# Editing a nanobody against the copper chaperone CopZ

The target is the copper chaperone CopZ from Luteimonas.

Target sequence: MEFHVRLGENRIDLGAVEDALQSLDPAALADLDLATRTLRVSTSLDEARIAACLARTGFAVDAGAIERQPSTCCGGCGG

Starting nanobody, numbered sequentially along the chain: QVQLVESGGGLVQAGGSLRLSCAASGRTDDIHIVGWFRQAPGKEREIVGAILWRSGSTYYADSVRGRVTISRDYAQNTVYLQMNSLKPEDTAVYYCAAKVSKDVRFPLREEDFDYWGQGTQVTVSS

In silico complex, binder last:
Amino acid sequence: MEFHVRLGENRIDLGAVEDALQSLDPAALADLDLATRTLRVSTSLDEARIAACLARTGFAVDAGAIERQPSTCCGGCGG
Amino acid sequence: QVQLVESGGGLVQAGGSLRLSCAASGRTDDIHIVGWFRQAPGKEREIVGAILWRSGSTYYADSVRGRVTISRDYAQNTVYLQMNSLKPEDTAVYYCAAKVSKDVRFPLREEDFDYWGQGTQVTVSS
């Protein structure tokens, strides 16, 4: 699953964020979309767990700031 | 330690195109963001754009938006700056820079970058 988190702040420690996510999902990845100031998270964790991880690194987000992205499936995706 | 070498600069007519290269060597796995900067005579050095090393996500300054493209060749550890529709005001020394820290501030500024190339001159004649 991919999630997008819009950053309200002008600073983020991406290393700390990725470490926090990986403590719960070792395969989790985090990166940035520089143009939109958006954190992109790839993980099996749900939005609540992602928000909890972000809060632990000092980067609290509103529930509506985490947007689950649709799958990139063509033509035969069963959902 | 990261070393950066720019190439591809030169003289070009207004309306022309030029592709700059930034070859990275050393501990390139440590790179987080590569930025392109330029400094025109008598002006402060300014960001042109940036690319995240791993994902390829890009950012472009408003002054060049729509005229430049930054890309990366993962196999060659090289970042490119393709510039189109060049104008005389684009005349500057162009630098590539690498940021290794994952603590990111917006807007990206030159003091946030750890390693710098020597620069390559781009001159756009009218």

All structures and outcomes here are predictions from a model, and none has been checked by experiment.

## Step 1

What do S55I/R105I, in the binder's CDR2 and CDR3, do to the starting design?

Result: Predicted affinity is lower, so the starting design remains the parent sequence, the base for further edits. S55 grazes target D31 and L32, while R105 lies against target R11 despite their shared positive charge. The isoleucine variant cannot be placed reliably, so its contacts offer no explanation.

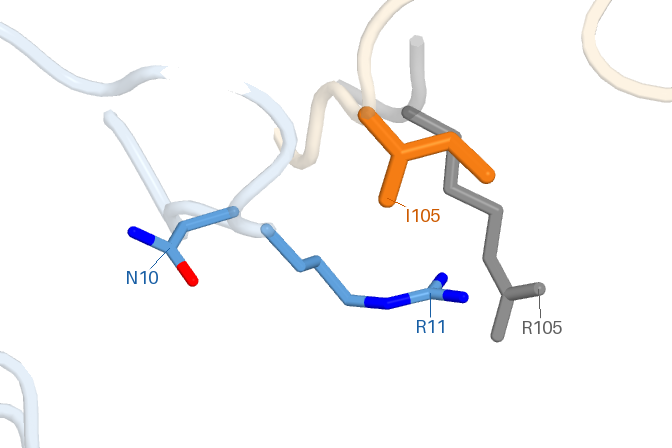
R105I near target N10 and R11, with the old side chain gray, the new one orange and target residues blue. The close-ups each come from a single predicted structure, whose polar contacts are dashed; a bond that most other predictions lack is treated as absent in the text.

## Step 2

How does the binder respond to L52R/Y59R in CDR2?

Result: Predicted affinity is about the same, and the parent sequence stays. R52 trades contact with target L32 for a salt bridge to target D31, and both arginines still touch target L34. Hydrogen bonds form from R59 to the target A35 backbone and from S57 to target D33. R59 also sits near positive target R37, which may offset these gains.

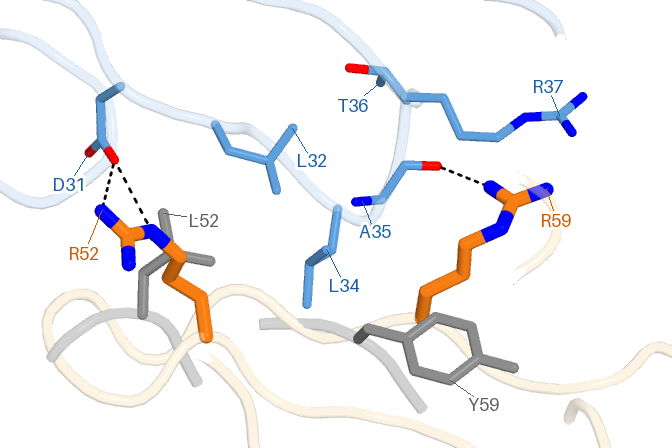
L52R/Y59R beside target D31, L34, A35 and R37.

## Step 3

What follows from Y59K in CDR2 together with V104W in CDR3?

Result: The pair is computed to be strongly unfavorable and is dropped. In the parent sequence, Y59 rests on target L34, and V104 touches target L32 while hydrogen bonding to target I12, backbone to backbone. No dependable complex emerges afterward, possibly because tryptophan is too large for valine's place.

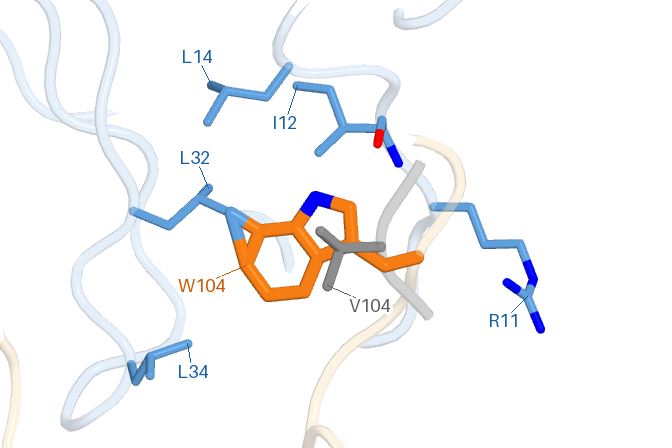
V104W among target I12, L14, L32 and L34.

## Step 4

What about S57R/D103G, in CDR2 and CDR3?

Result: Predicted affinity is much lower, and neither edit is kept. S57 hydrogen bonds to the backbone of target L32 and L34, and D103 forms a salt bridge with target R11. The variant's position is uncertain, but glycine cannot make that bridge, and arginine may crowd the target backbone.

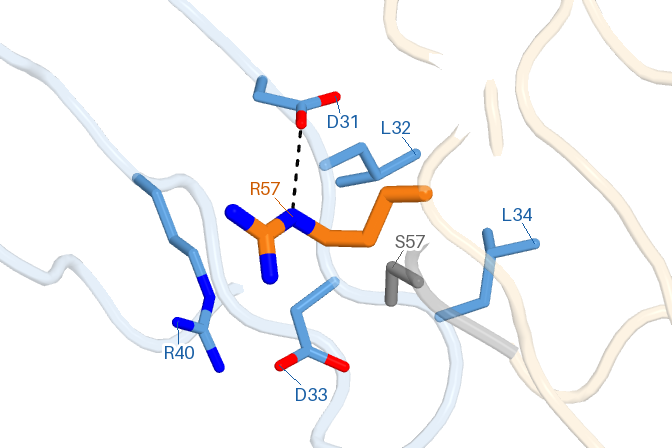
S57R near target L32, D33, L34 and R40.

## Step 5

How do the CDR2 edits I51W/S55N fare?

Result: They are computed to be favorable and enter the parent sequence. Where serine only brushes the target strand, N55 hydrogen bonds to target D31 and the L32 backbone, plausibly because its amide reaches farther. W51 lightly touches target L34, whereas I51 has no steady contact. The charges of binder R105 and target R11 also no longer sit close. Neither edit is tested alone.

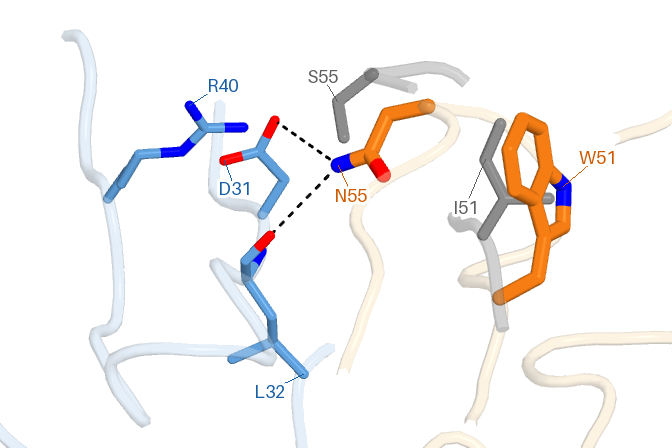
I51W/S55N with target D31, L32 and R40.

## Step 6

What happens with L52F/F106P, in CDR2 and CDR3?

Result: Predicted affinity is far lower, so the parent sequence stands. L52 meets target L32 and L34, and F106 nestles against target L7, L34 and R37. The edited binder has no clear placement. Losing the ring at 106 or adding bulk at 52 could disturb this largely hydrophobic patch.

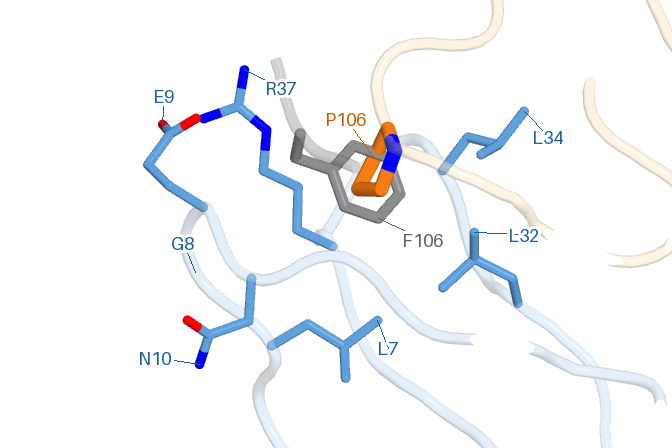
F106P beside target L7, L34 and R37.

## Step 7

What is the effect of D103E/R105Q in CDR3?

Result: Predicted affinity is higher, and both edits carry forward. Q105 keeps arginine's contact with target R11 and adds hydrogen bonds to it and to the target E9 backbone. A neutral amide probably suits this arginine-bearing loop. E103 touches target R11 without the earlier salt bridge and approaches negative target D13, so its contribution is unclear.

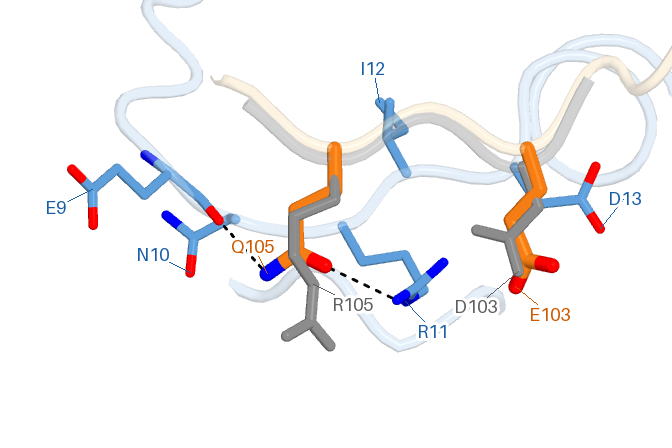
D103E/R105Q along target E9, R11 and D13.

## Step 8

Where does N55S/F106R, in CDR2 and CDR3, lead?

Result: It is computed to be highly unfavorable and is set aside. It removes the amide that bonds to target D31 and L32 and the ring that meets target L7, L34 and R37, leaving no trustworthy arrangement. The starting design accommodates S55, so suspicion falls more on placing a positive charge beside the target's leucines and R37.

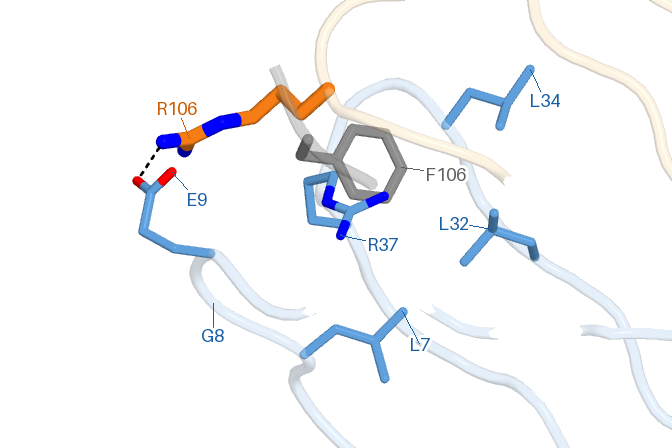
F106R near target L7, L34 and R37.

## Step 9

What comes of S57K/K102Y, in CDR2 and CDR3?

Result: Predicted affinity is much lower, and the parent sequence is unchanged. Y102 preserves lysine's contact and backbone hydrogen bond with L14 in the target helix. K57 loses serine's bond to the target L34 backbone and approaches positive target R40, making it the likelier cause. The salt bridge from binder R54 to target E18 also disappears.

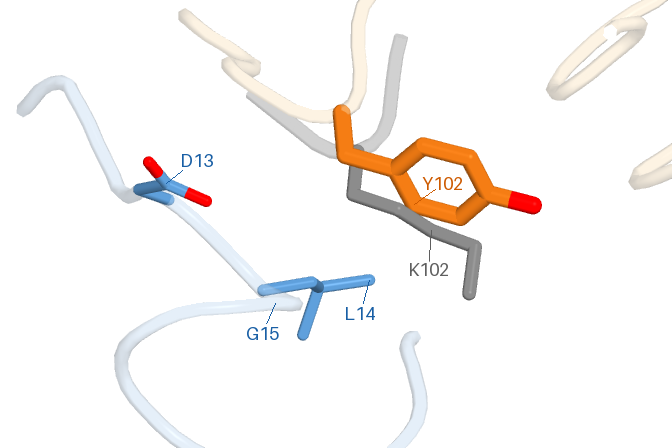
K102Y beside target D13, L14 and G15.

## Step 10

How do two serines, Y59S/P107S, affect the design?

Result: They are computed to be strongly unfavorable and are discarded. Y59 in CDR2 leans on target L34, and P107 in CDR3 skims target R37. The new contacts cannot be established, though lost cover over the leucine or a looser CDR3 could be responsible.

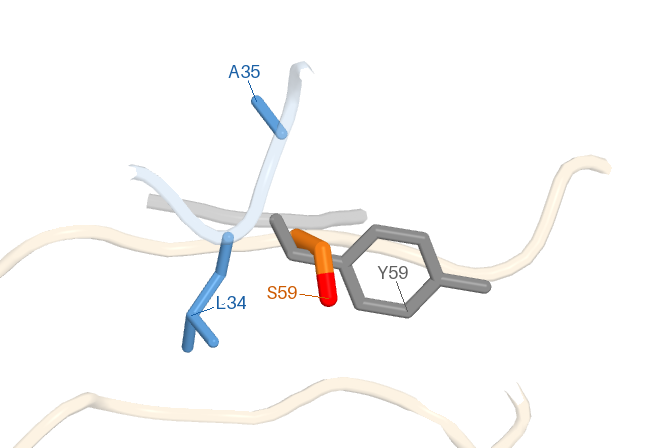
Y59S next to target L34 and A35.

## Step 11

What does R54K/P107E, in CDR2 and CDR3, change?

Result: Predicted affinity is far lower, and the pair is left behind. R54 forms a salt bridge with target E18 and a hydrogen bond to the target A30 backbone. The variant yields no convincing complex. Lysine keeps the charge but may not span both partners, and replacing the proline near target R37 may also matter.

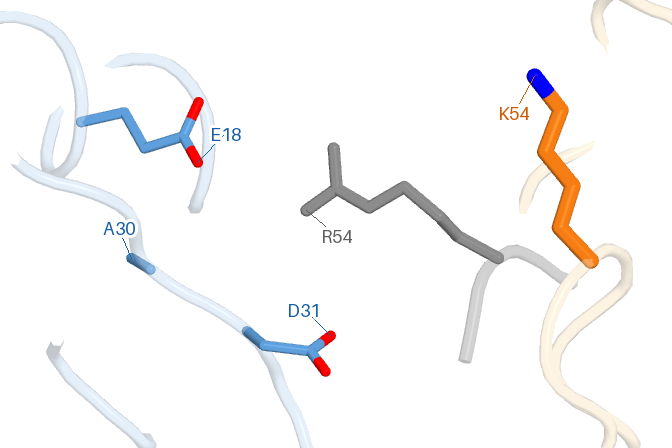
R54K with target E18, A30 and D31.

## Step 12

How does CDR3 take E103L/Q105R?

Result: The edits are computed to be unfavorable and are not kept. L103 touches target D13 without a like charge but leaves target R11. R105 still meets target R11, yet lacks glutamine's hydrogen bonds to it and to target E9. Binder R54 also loses its bonds to target E18 and A30, and these polar losses may explain the decline.

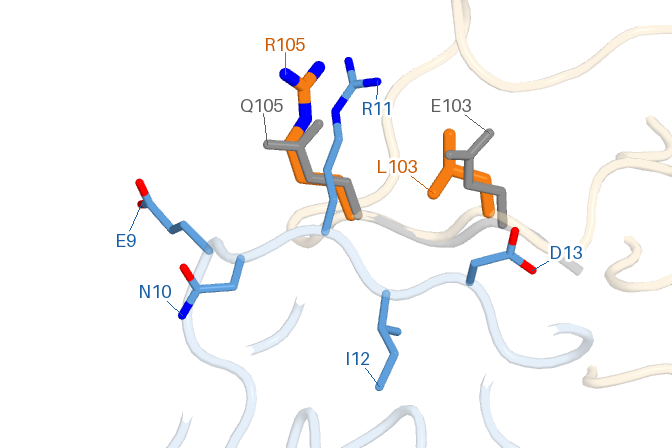
E103L/Q105R along target E9, R11 and D13.

## Step 13

What do N55H/T58N do in CDR2?

Result: Predicted affinity is lower, so the parent sequence holds. H55 touches target D31 without asparagine's hydrogen bonds. N58 only grazes target L34 and A35, giving up threonine's backbone bond to the latter. Binder R54 loses its bond to target A30 too, suggesting a poorer fit along the strand.

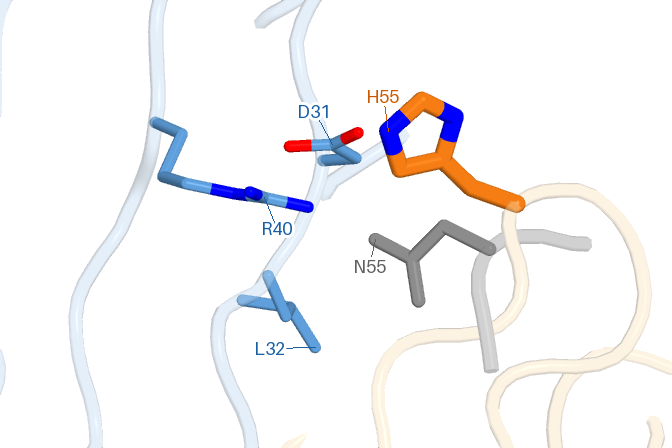
N55H near target D31, L32 and R40.

## Step 14

What if CDR2 receives S57F/T58L?

Result: This is computed to be very unfavorable and is dropped. S57 and T58 hydrogen bond to the backbone of target L34 and A35, respectively. With no reliable placement afterward, one can only infer that larger hydrophobic side chains obstruct this close approach.

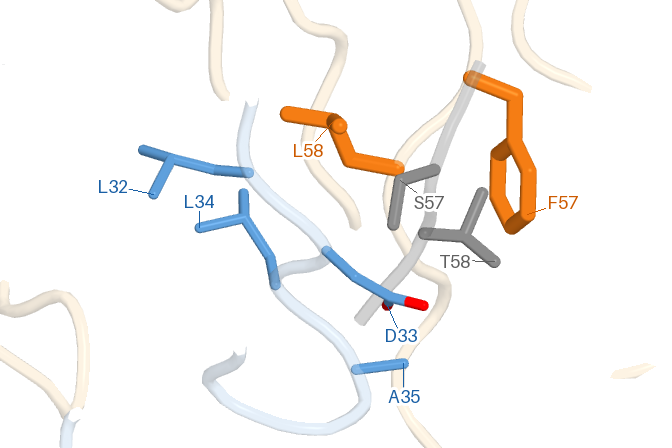
S57F/T58L beside target L32, D33, L34 and A35.

## Step 15

How does H32F/V100T, in CDR1 and CDR3, compare?

Result: Predicted affinity is higher, and both edits join the parent sequence. Binder F32 settles against target L14 and L32, which histidine only brushes, and a nonpolar ring plausibly suits these leucines. Position 100 has no steady target contact before or after, though an indirect contribution is possible. Binder V104 loses its contact with target L32.

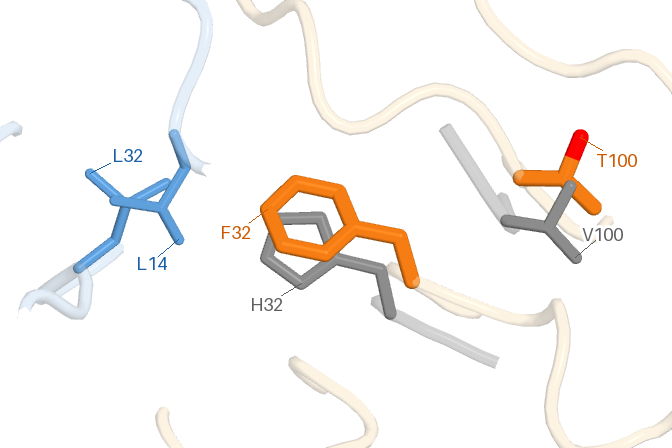
H32F/V100T with target L14 and L32.

## Step 16

What results from Y59V/Q105Y, in CDR2 and CDR3?

Result: The pair is computed to be unfavorable and is not adopted. V59 keeps contact with target L34 and adds target A35. Y105 lies against target R11 but lacks glutamine's hydrogen bonds, a likely cost. Elsewhere, binder F32 leaves target L32, K102 meets target G15, and E103 comes against like-charged target D13.

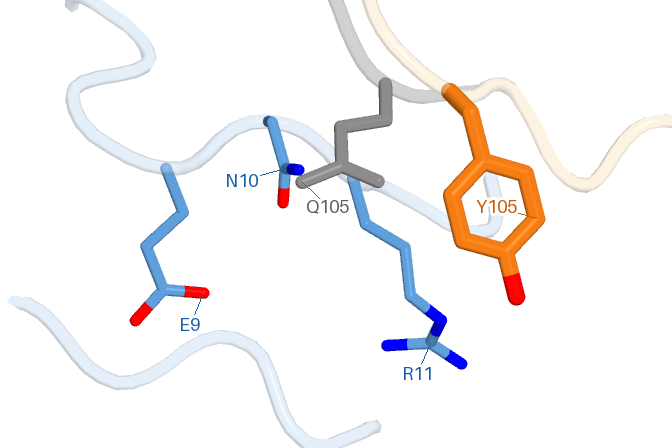
Q105Y near target E9, N10 and R11.

## Step 17

What happens when CDR2 carries N55Y/T58R?

Result: Predicted affinity is much lower, and the parent sequence is retained. Y55 touches target D31 but loses asparagine's hydrogen bonds. R58 only skims target L34 and A35, as T58 now does in the parent sequence. Binder R54 loses its bonds to target E18 and A30, perhaps because the added bulk shifts CDR2.

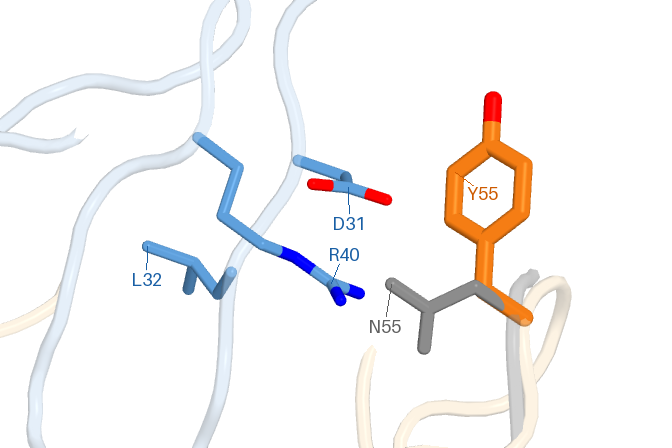
N55Y beside target D31, L32 and R40.

## What does this target want from a binder?

The best design carries H32F/I51W/S55N/V100T/D103E/R105Q. Its predicted affinity is much higher than the starting design's, and its interface is modelled with moderate confidence.

Final sequence: QVQLVESGGGLVQAGGSLRLSCAASGRTDDIFIVGWFRQAPGKEREIVGAWLWRNGSTYYADSVRGRVTISRDYAQNTVYLQMNSLKPEDTAVYYCAAKTSKEVQFPLREEDFDYWGQGTQVTVSS

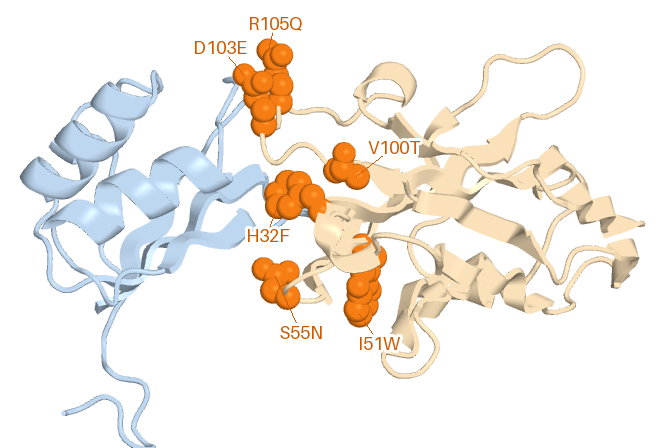
The final complex, with the target pale blue, the binder pale orange and side chains that differ from the start as orange spheres.

Because the edits come in pairs, preferences at single positions are inferences. The predictions favor hydrophobic side chains over the target's leucines: binder F32 against L14 and L32, binder L52 against L32 and L34, binder Y59 against L34, and binder F106 against L7 and L34. Arginines at 52 and 59 together are tolerated without gain.

Around this patch, they favor well-placed polar groups. In CDR2, R54 links target E18 and A30, N55 bonds to target D31 and L32, and small S57 reaches the target L34 backbone. In CDR3, neutral Q105 bonds to target E9 and R11, and acidic E103 forms a salt bridge with target R11 in the final model. The backbones of K102 and V104 pair with target L14 and I12.

The predictions disfavor variants with large or positive side chains at binder position 57, rings in place of the amides at 55 and 105, tryptophan at 104, or replacements for R54 or F106.